Side-chain replacements in a minibinder against a Solibacillus DinB-like protein

The surface covered by the binder was a patchwork of helices, strands and loops, in which aromatic side chains lay among histidines and charged groups. It belonged to a DinB-like domain-containing protein from an unclassified Solibacillus, and the starting design was a helical minibinder of 92 residues.

Target sequence: MLLEKKSVIAHLEYSIDWVESLIELNENDWRKPVGLDKWSVAEVIGHFKPWDEFILNQRVPYLFQQAGLPKAPDTNILNNESAKISRENTKEFIIKEFVNARKRLVKNLTEVKDEFWEDEFMLGSFEFTLASYFNGLKEHDIKHFQQIAGVVDIEW

Starting binder sequence: LEAEIAAIERRLREGGGAETAEYFARIAERALEDFEASLGSRDRGPALRRMAEVRRLALEALELNVIPDESRPEIEELLKRITLQMAFDGVD

Structure prediction before any mutation:
Amino acid sequence: MLLEKKSVIAHLEYSIDWVESLIELNENDWRKPVGLDKWSVAEVIGHFKPWDEFILNQRVPYLFQQAGLPKAPDTNILNNESAKISRENTKEFIIKEFVNARKRLVKNLTEVKDEFWEDEFMLGSFEFTLASYFNGLKEHDIKHFQQIAGVVDIEW
Amino acid sequence: LEAEIAAIERRLREGGGAETAEYFARIAERALEDFEASLGSRDRGPALRRMAEVRRLALEALELNVIPDESRPEIEELLKRITLQMAFDGVD
Repeated sequence: MLLEKKSVIAHLEYSIDWVESLIELNENDWRKPVGLDKWSVAEVIGHFKPWDEFILNQRVPYLFQQAGLPKAPDTNILNNESAKISRENTKEFIIKEFVNARKRLVKNLTEVKDEFWEDEFMLGSFEFTLASYFNGLKEHDIKHFQQIAGVVDIEW
Repeated sequence: LEAEIAAIERRLREGGGAETAEYFARIAERALEDFEASLGSRDRGPALRRMAEVRRLALEALELNVIPDESRPEIEELLKRITLQMAFDGVD
């Protein structure tokens, strides 16, 4: 239980360190598409900020509320906006924004008492805990980071 | 894949059964793979629509009680995986 919370926090903290290490990429690699017709490394990293902010501000505070969850943003709109910001800004700016948003998420989750990490909440028709929910985020993160690792010489 | 997803709806209306449950699970796994392969794509609309349709059909199958009891846990687990995966791409 406490171990599951630690595991989630450890992943998020490691992701911050790993993304910070991307500062060493040259511009060609930073802007390299992660696959045919796909986002660049920059666009992948840049899309995390608005989704982390949504989770922090519009998901986590409402998971245990009877009123239900706020609607998620339109995926394509949010993703297209973040991709544009990533193309229009420096590597240093985009990495800083990722780090700042994710640090706020880590701080919030660390401050959630261990007993609430055991509580179940509904997402759709199914029950999850904070740990099972954020293991889903971990899997999503890893798939993106593996895409990046697949096209630049940095291991995940 | 879209035609196969559409065929699920017809199979459910024709009575379901164990073979329909197996077909559904196989198509749902392909849809999950397609969704994962679309990660980082500039337009995820088609993959998101296919996953939403699979989710809708899974809920309908469970509500109509046309899936054998021994097959229900697999369908429910697929639906739970779909629900969680879509949550991080902003659907729902």

All structures were computed, and every effect on binding is an estimate that has not been tested by experiment. Each candidate was built on and compared with the running best, initially the starting design. Replacements always refer to binder positions.

The first candidate combined E to Q at position 36 with G to L at position 90. E36 had formed a salt bridge with target K143, while G90 had only grazed target W51 and its neighbours. With both replacements in place, binding was expected to decrease sharply. Q36 hydrogen-bonded to K143, and L90 lay against target W51, F54 and I55. Either the lost charge pair or the bulk at a flexible glycine could have been responsible.

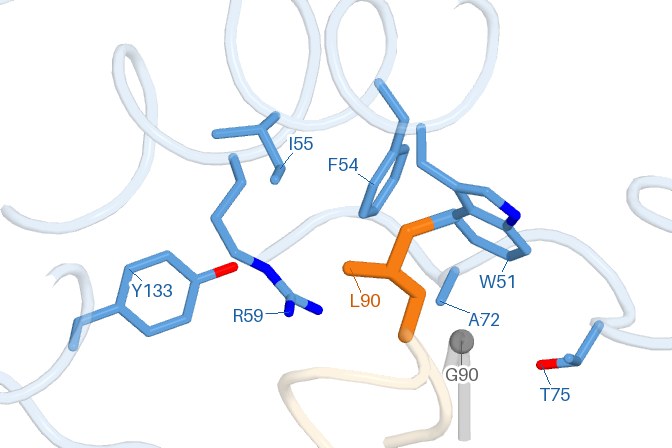
G to L at position 90 near target W51, F54 and I55, with the old side chain gray, the new one orange and target residues blue. Dashes in these pictures mark polar contacts in a single prediction; only those that persist from model to model count as bonds in the text.

The next replacement was S to F at position 41, a loop serine at the fringe of target D37, K38 and W39. Predicted affinity was neither raised nor lowered. The ring rested on D37 and K38, charged residues that probably offered little hydrophobic reward, and it was not retained.

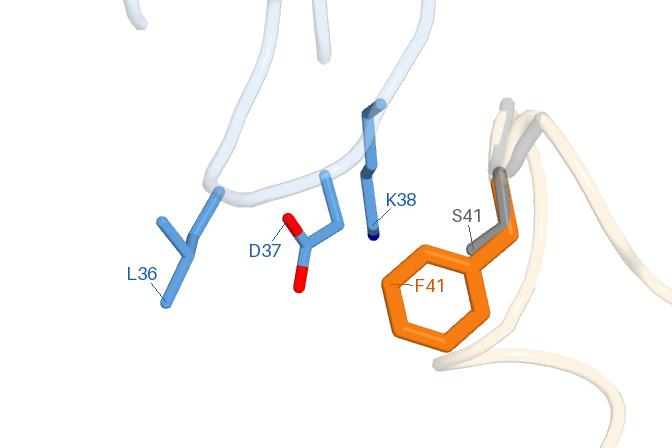
S to F at position 41 beside target L36, D37 and K38.

D to S at position 92 altered the terminal residue, which had brushed target P70, K71 and A72. Modelled binding persisted essentially unchanged. S92 only skimmed A72, suggesting that the terminus contributed little, and the starting design stayed in place.

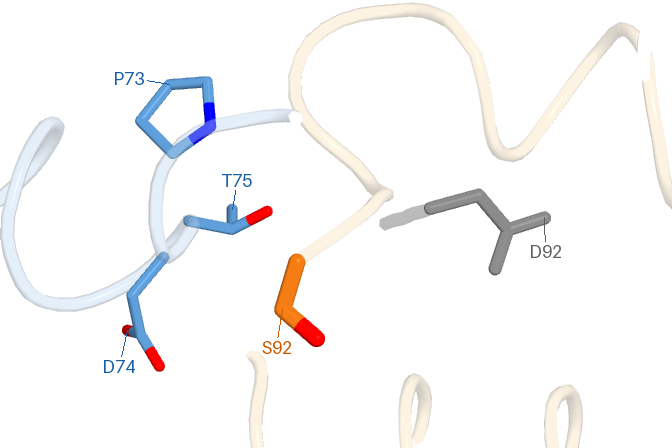
D to S at position 92 near target P73, D74 and T75, with the old binder superimposed on the new pose.

Another candidate paired E to I at position 76, in slight contact with target F126, and D to N at position 92. It was predicted to bind much like the running best. I76 settled against F126 and N92 had no lasting partner, but the added hydrophobic contact brought no evident benefit, and neither was kept.

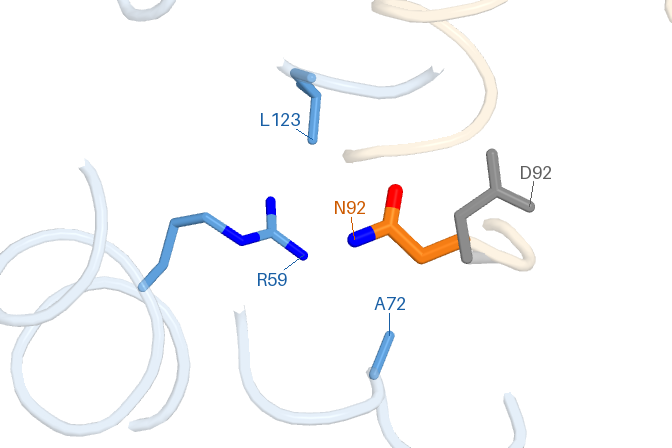
D to N at position 92 with target R59, A72 and L123.

F to Y at position 88 modified a helix 4 ring nestled among target I55, Y133, G136, L137 and H140. The replacement loosened binding in the model. Y88 hydrogen-bonded to the backbone of Y133 and L137 but left I55 and H140. The pocket apparently accommodated a plain ring better than one carrying a hydroxyl.

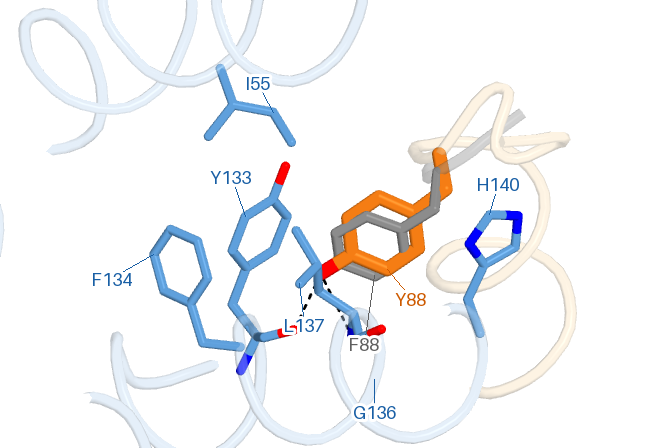
F to Y at position 88 among target I55, Y133, G136, L137 and H140.

F to I at position 88 was then joined to L to D at position 84, where leucine had covered target F128, Y133 and G136. Binding was expected to fall steeply. D84 retained only F128, and I88 no longer reached I55 or H140. Both plausibly weakened the hydrophobic centre, although their shares could not be separated here.

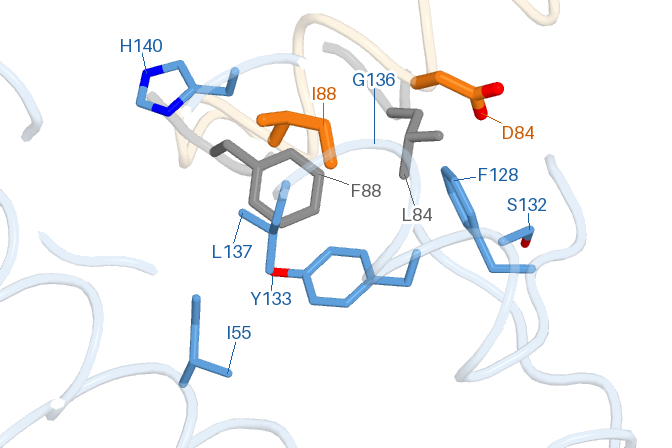
F to I at position 88 and L to D at position 84 near target F128, Y133, G136 and L137.

A to V at position 37 came with L to G at position 39. Both original residues had bonded through their backbones to target K38, and L39 also bonded to Q147 and leaned on K143 and H144. Predicted affinity was greatly lowered. The hydrogen bonds survived but the leucine packing vanished, a likely cost alongside a more flexible loop, though valine is also poorly suited to helices.

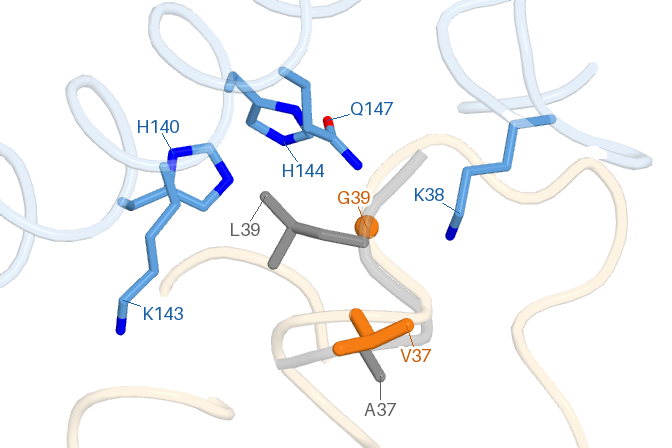
L to G at position 39 and A to V at position 37 near target K38, K143, H144 and Q147.

G to Y at position 40 placed a ring where the binder's backbone had hydrogen-bonded to that of target W39. Computed binding deteriorated severely. Y40 kept that bond and contacted target V34, K38, V44, H144 and Q147, but binder L39 lost its hold on K143 and Q147. Despite its new contacts, the ring seemed to crowd a closely fitted loop.

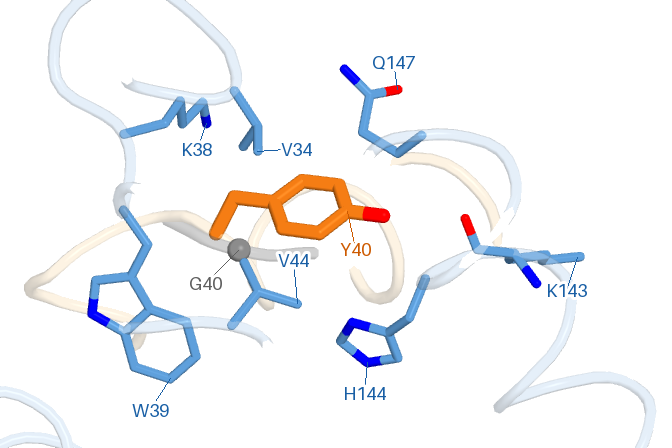
G to Y at position 40 among target V34, K38, W39, H144 and Q147.

L to R at position 84, the leucine on target F128, Y133 and G136, was tried with G to V at position 90, near target W51. This candidate was a weaker predicted binder than the running best. R84 abandoned the leucine's partners for a salt bridge with target E139, and V90 met W51. The charge pair may have been a poor substitute for hydrophobic burial, but the valine's effect was not isolated.

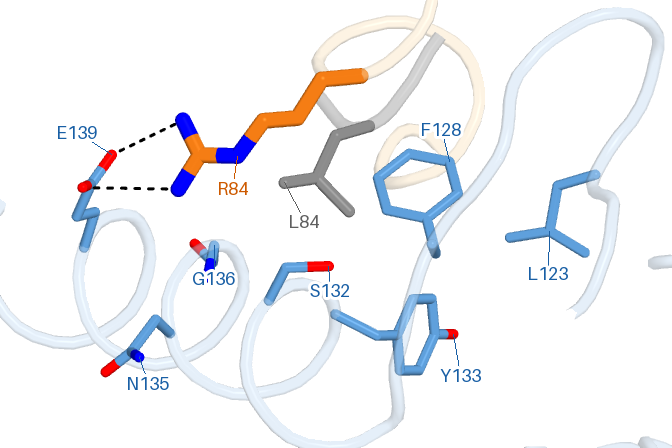
L to R at position 84 near target F128, Y133, G136 and E139.

L to E at position 79 changed a side chain resting on target F126. The model indicated looser binding. E79 still touched the ring, but binder K80 lost its contacts with target E127 and F128. A carboxylate was presumably a poorer cover for this aromatic surface.

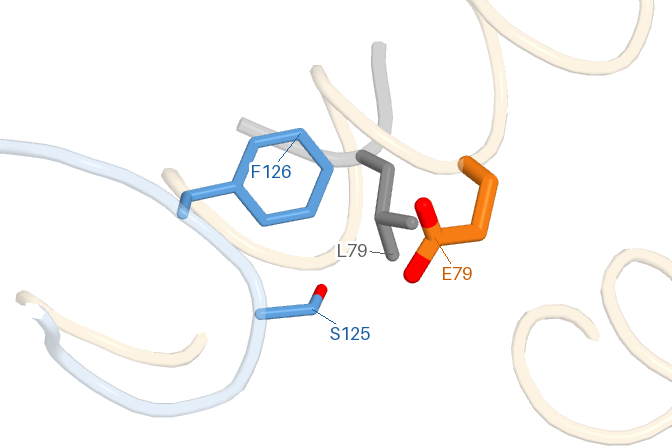
L to E at position 79 beside target S125 and F126.

The following candidate combined E to D at position 36, the partner of target K143, with D to N at position 89, whose backbone bonded to target T75. Binding was expected to increase, and this became the running best. Both interactions persisted, while binder R42 gained a hydrogen bond to the backbone of target K38 and binder R55 gained one to that of G124. A shorter acid or the removal of a charge might have improved the seating, but neither could be credited alone.

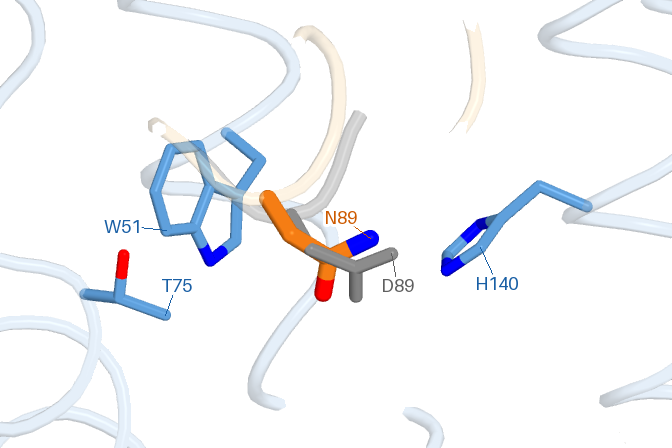
D to N at position 89 with target W51, T75 and H140.

On this background, D to S at position 43 accompanied R to F at position 44. D43 had hydrogen-bonded to target N76, and R44 to target H47, H140 and H144. Predicted affinity was lowered. S43 found no stable partner and F44 lay against target T75, so the dismantled polar network was the probable cause.

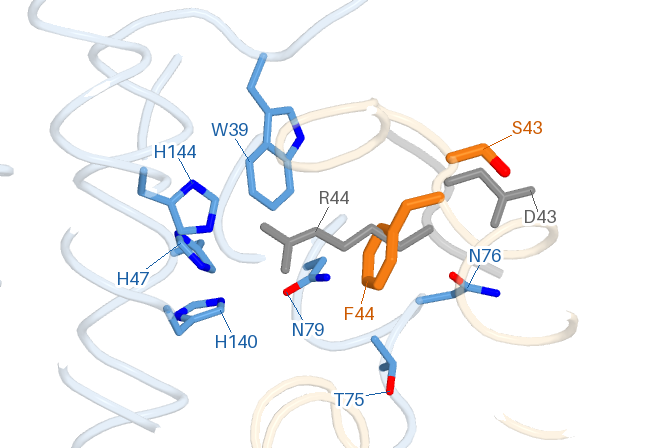
R to F at position 44 and D to S at position 43 near target H47, T75, N76, H140 and H144.

N to W at position 89 enlarged the residue bonded to target T75. Binding deteriorated in the prediction. W89 preserved that backbone bond and reached target W51 and H140, but binder R55 and L59 lost target G124 and F126, respectively. The indole may have shifted the binder at the expense of contacts elsewhere.

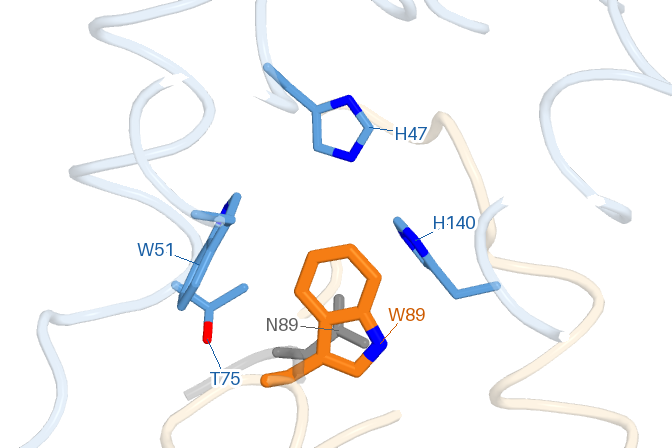
N to W at position 89 among target H47, W51, T75 and H140.

L to D at position 84 was next examined alone, again exchanging the leucine on target F128, Y133 and G136. The candidate was predicted to be a far weaker binder. D84 touched only F128, showing that this replacement sufficed for a large loss, probably because it put a short, charged group on a hydrophobic patch.

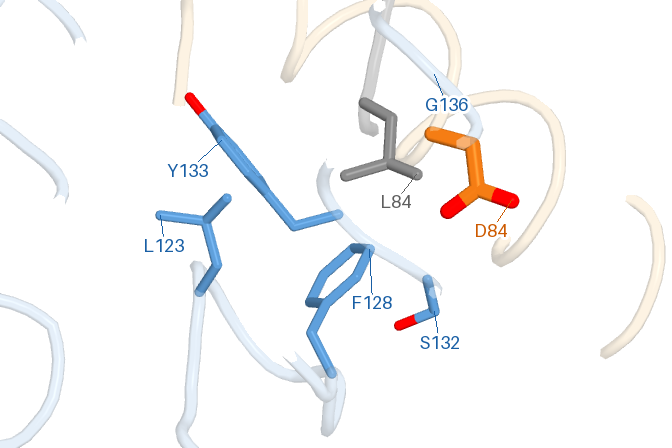
L to D at position 84 near target F128, Y133 and G136.

A to L at position 37, whose backbone bonded to target K38, was combined with R to G at position 55, which engaged target G124. Together they loosened modelled binding. L37 kept its bond without adding packing, whereas G55 lost contact with the target. Removing the arginine, and placing glycine within helix 3, offered a plausible but unconfirmed explanation.

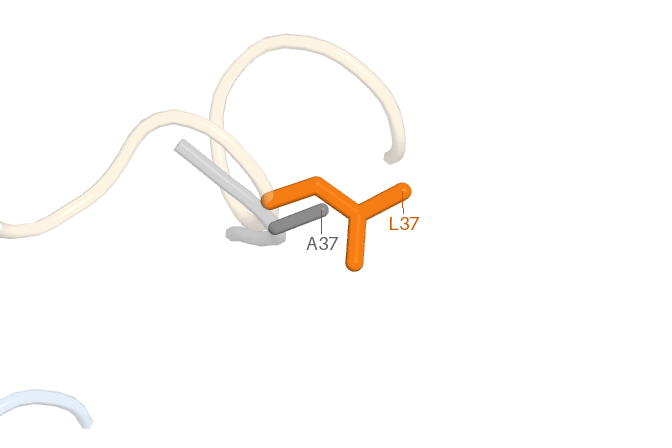
A to L at position 37, with no target residue near enough to be drawn.

D to P at position 36 and Q to R at position 85 altered the salt bridge to target K143 and a hydrogen bond to the backbone of target G136. Binding was expected to decrease greatly. P36 still touched K143 without a charge pair, and R85 traded its bond for a salt bridge with target E139. Proline may also have distorted helix 2, but the effects were inseparable.

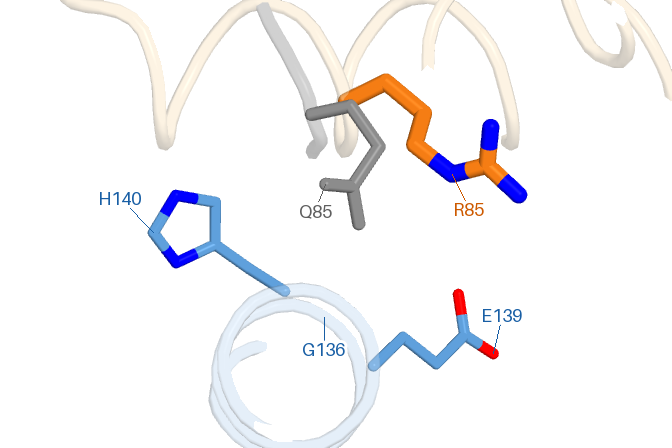
Q to R at position 85 with target G136, E139 and H140.

A to H at position 87 enlarged a residue that had scarcely reached target R59 and L123. Predicted affinity was raised, and the candidate became the running best. H87 fitted against target R59, L123 and Y133 and hydrogen-bonded to the tyrosine. The imidazole appeared to fill a vacant, partly polar space without displacing other contacts.

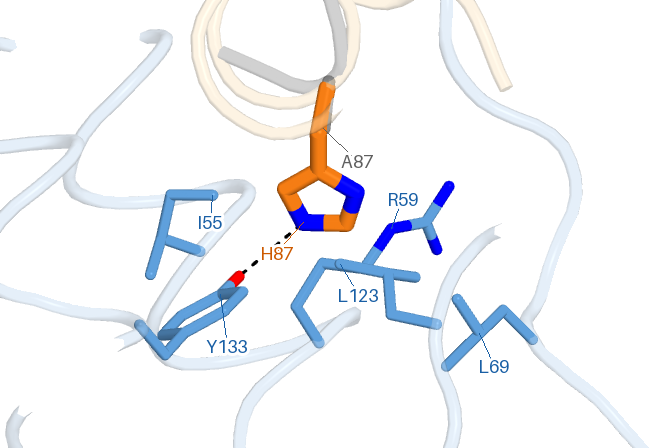
A to H at position 87 among target R59, L123 and Y133.

L to A at position 79 shortened the side chain on target F126. Computed binding deteriorated. A79 remained in contact, while binder R44 lost its bonds to target H47 and H140, a change the local contacts did not explain. Taken with the glutamate result, this suggested that F126 needed a partner both sizeable and nonpolar.

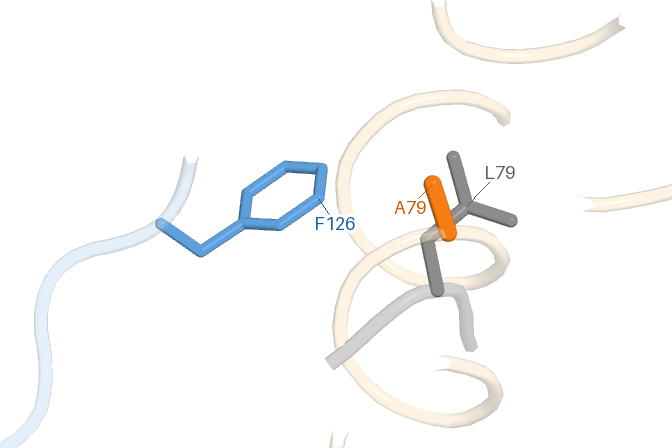
L to A at position 79 beside target F126.

The best design overall thus carried E to D at position 36, A to H at position 87 and D to N at position 89. It was predicted to bind better than the start, with a confidently modelled interface.

Final binder sequence: LEAEIAAIERRLREGGGAETAEYFARIAERALEDFDASLGSRDRGPALRRMAEVRRLALEALELNVIPDESRPEIEELLKRITLQMHFNGVD

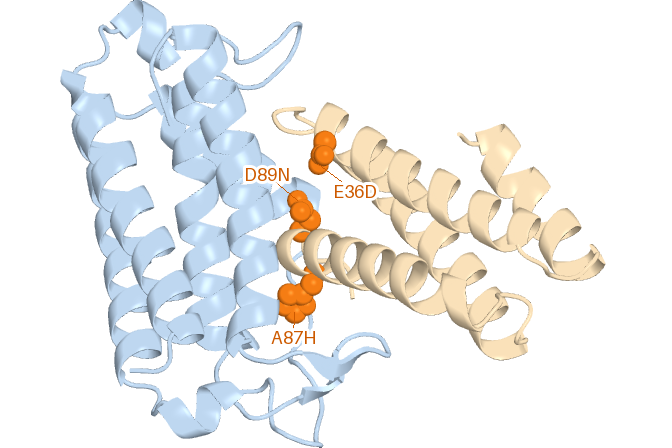
The final complex, with the target pale blue, the binder pale orange and the side chains that differ from the start shown as orange spheres.

The predictions favored a hydrophobic face on binder helix 4, with leucine at 79 on target F126, leucine at 84 on F128 and Y133, and phenylalanine at 88 between I55 and L137. Histidine at 87 added packing and a hydrogen bond at the edge of this patch, while glycine at 40 let the binder's loop lie close to target W39. Evidence from paired replacements, which was less certain, supported an acid at 36 facing target K143, leucine at 39, D43 and R44 for target N76 and the histidines, arginine at 55, glutamine at 85 and asparagine at 89. Positions 41, 76 and 92 tolerated the replacements tried. The models argued against charge at 79 or 84, truncation at 79, a hydroxyl on the ring at 88, and large aromatics at 40 or 89, even where these made new contacts.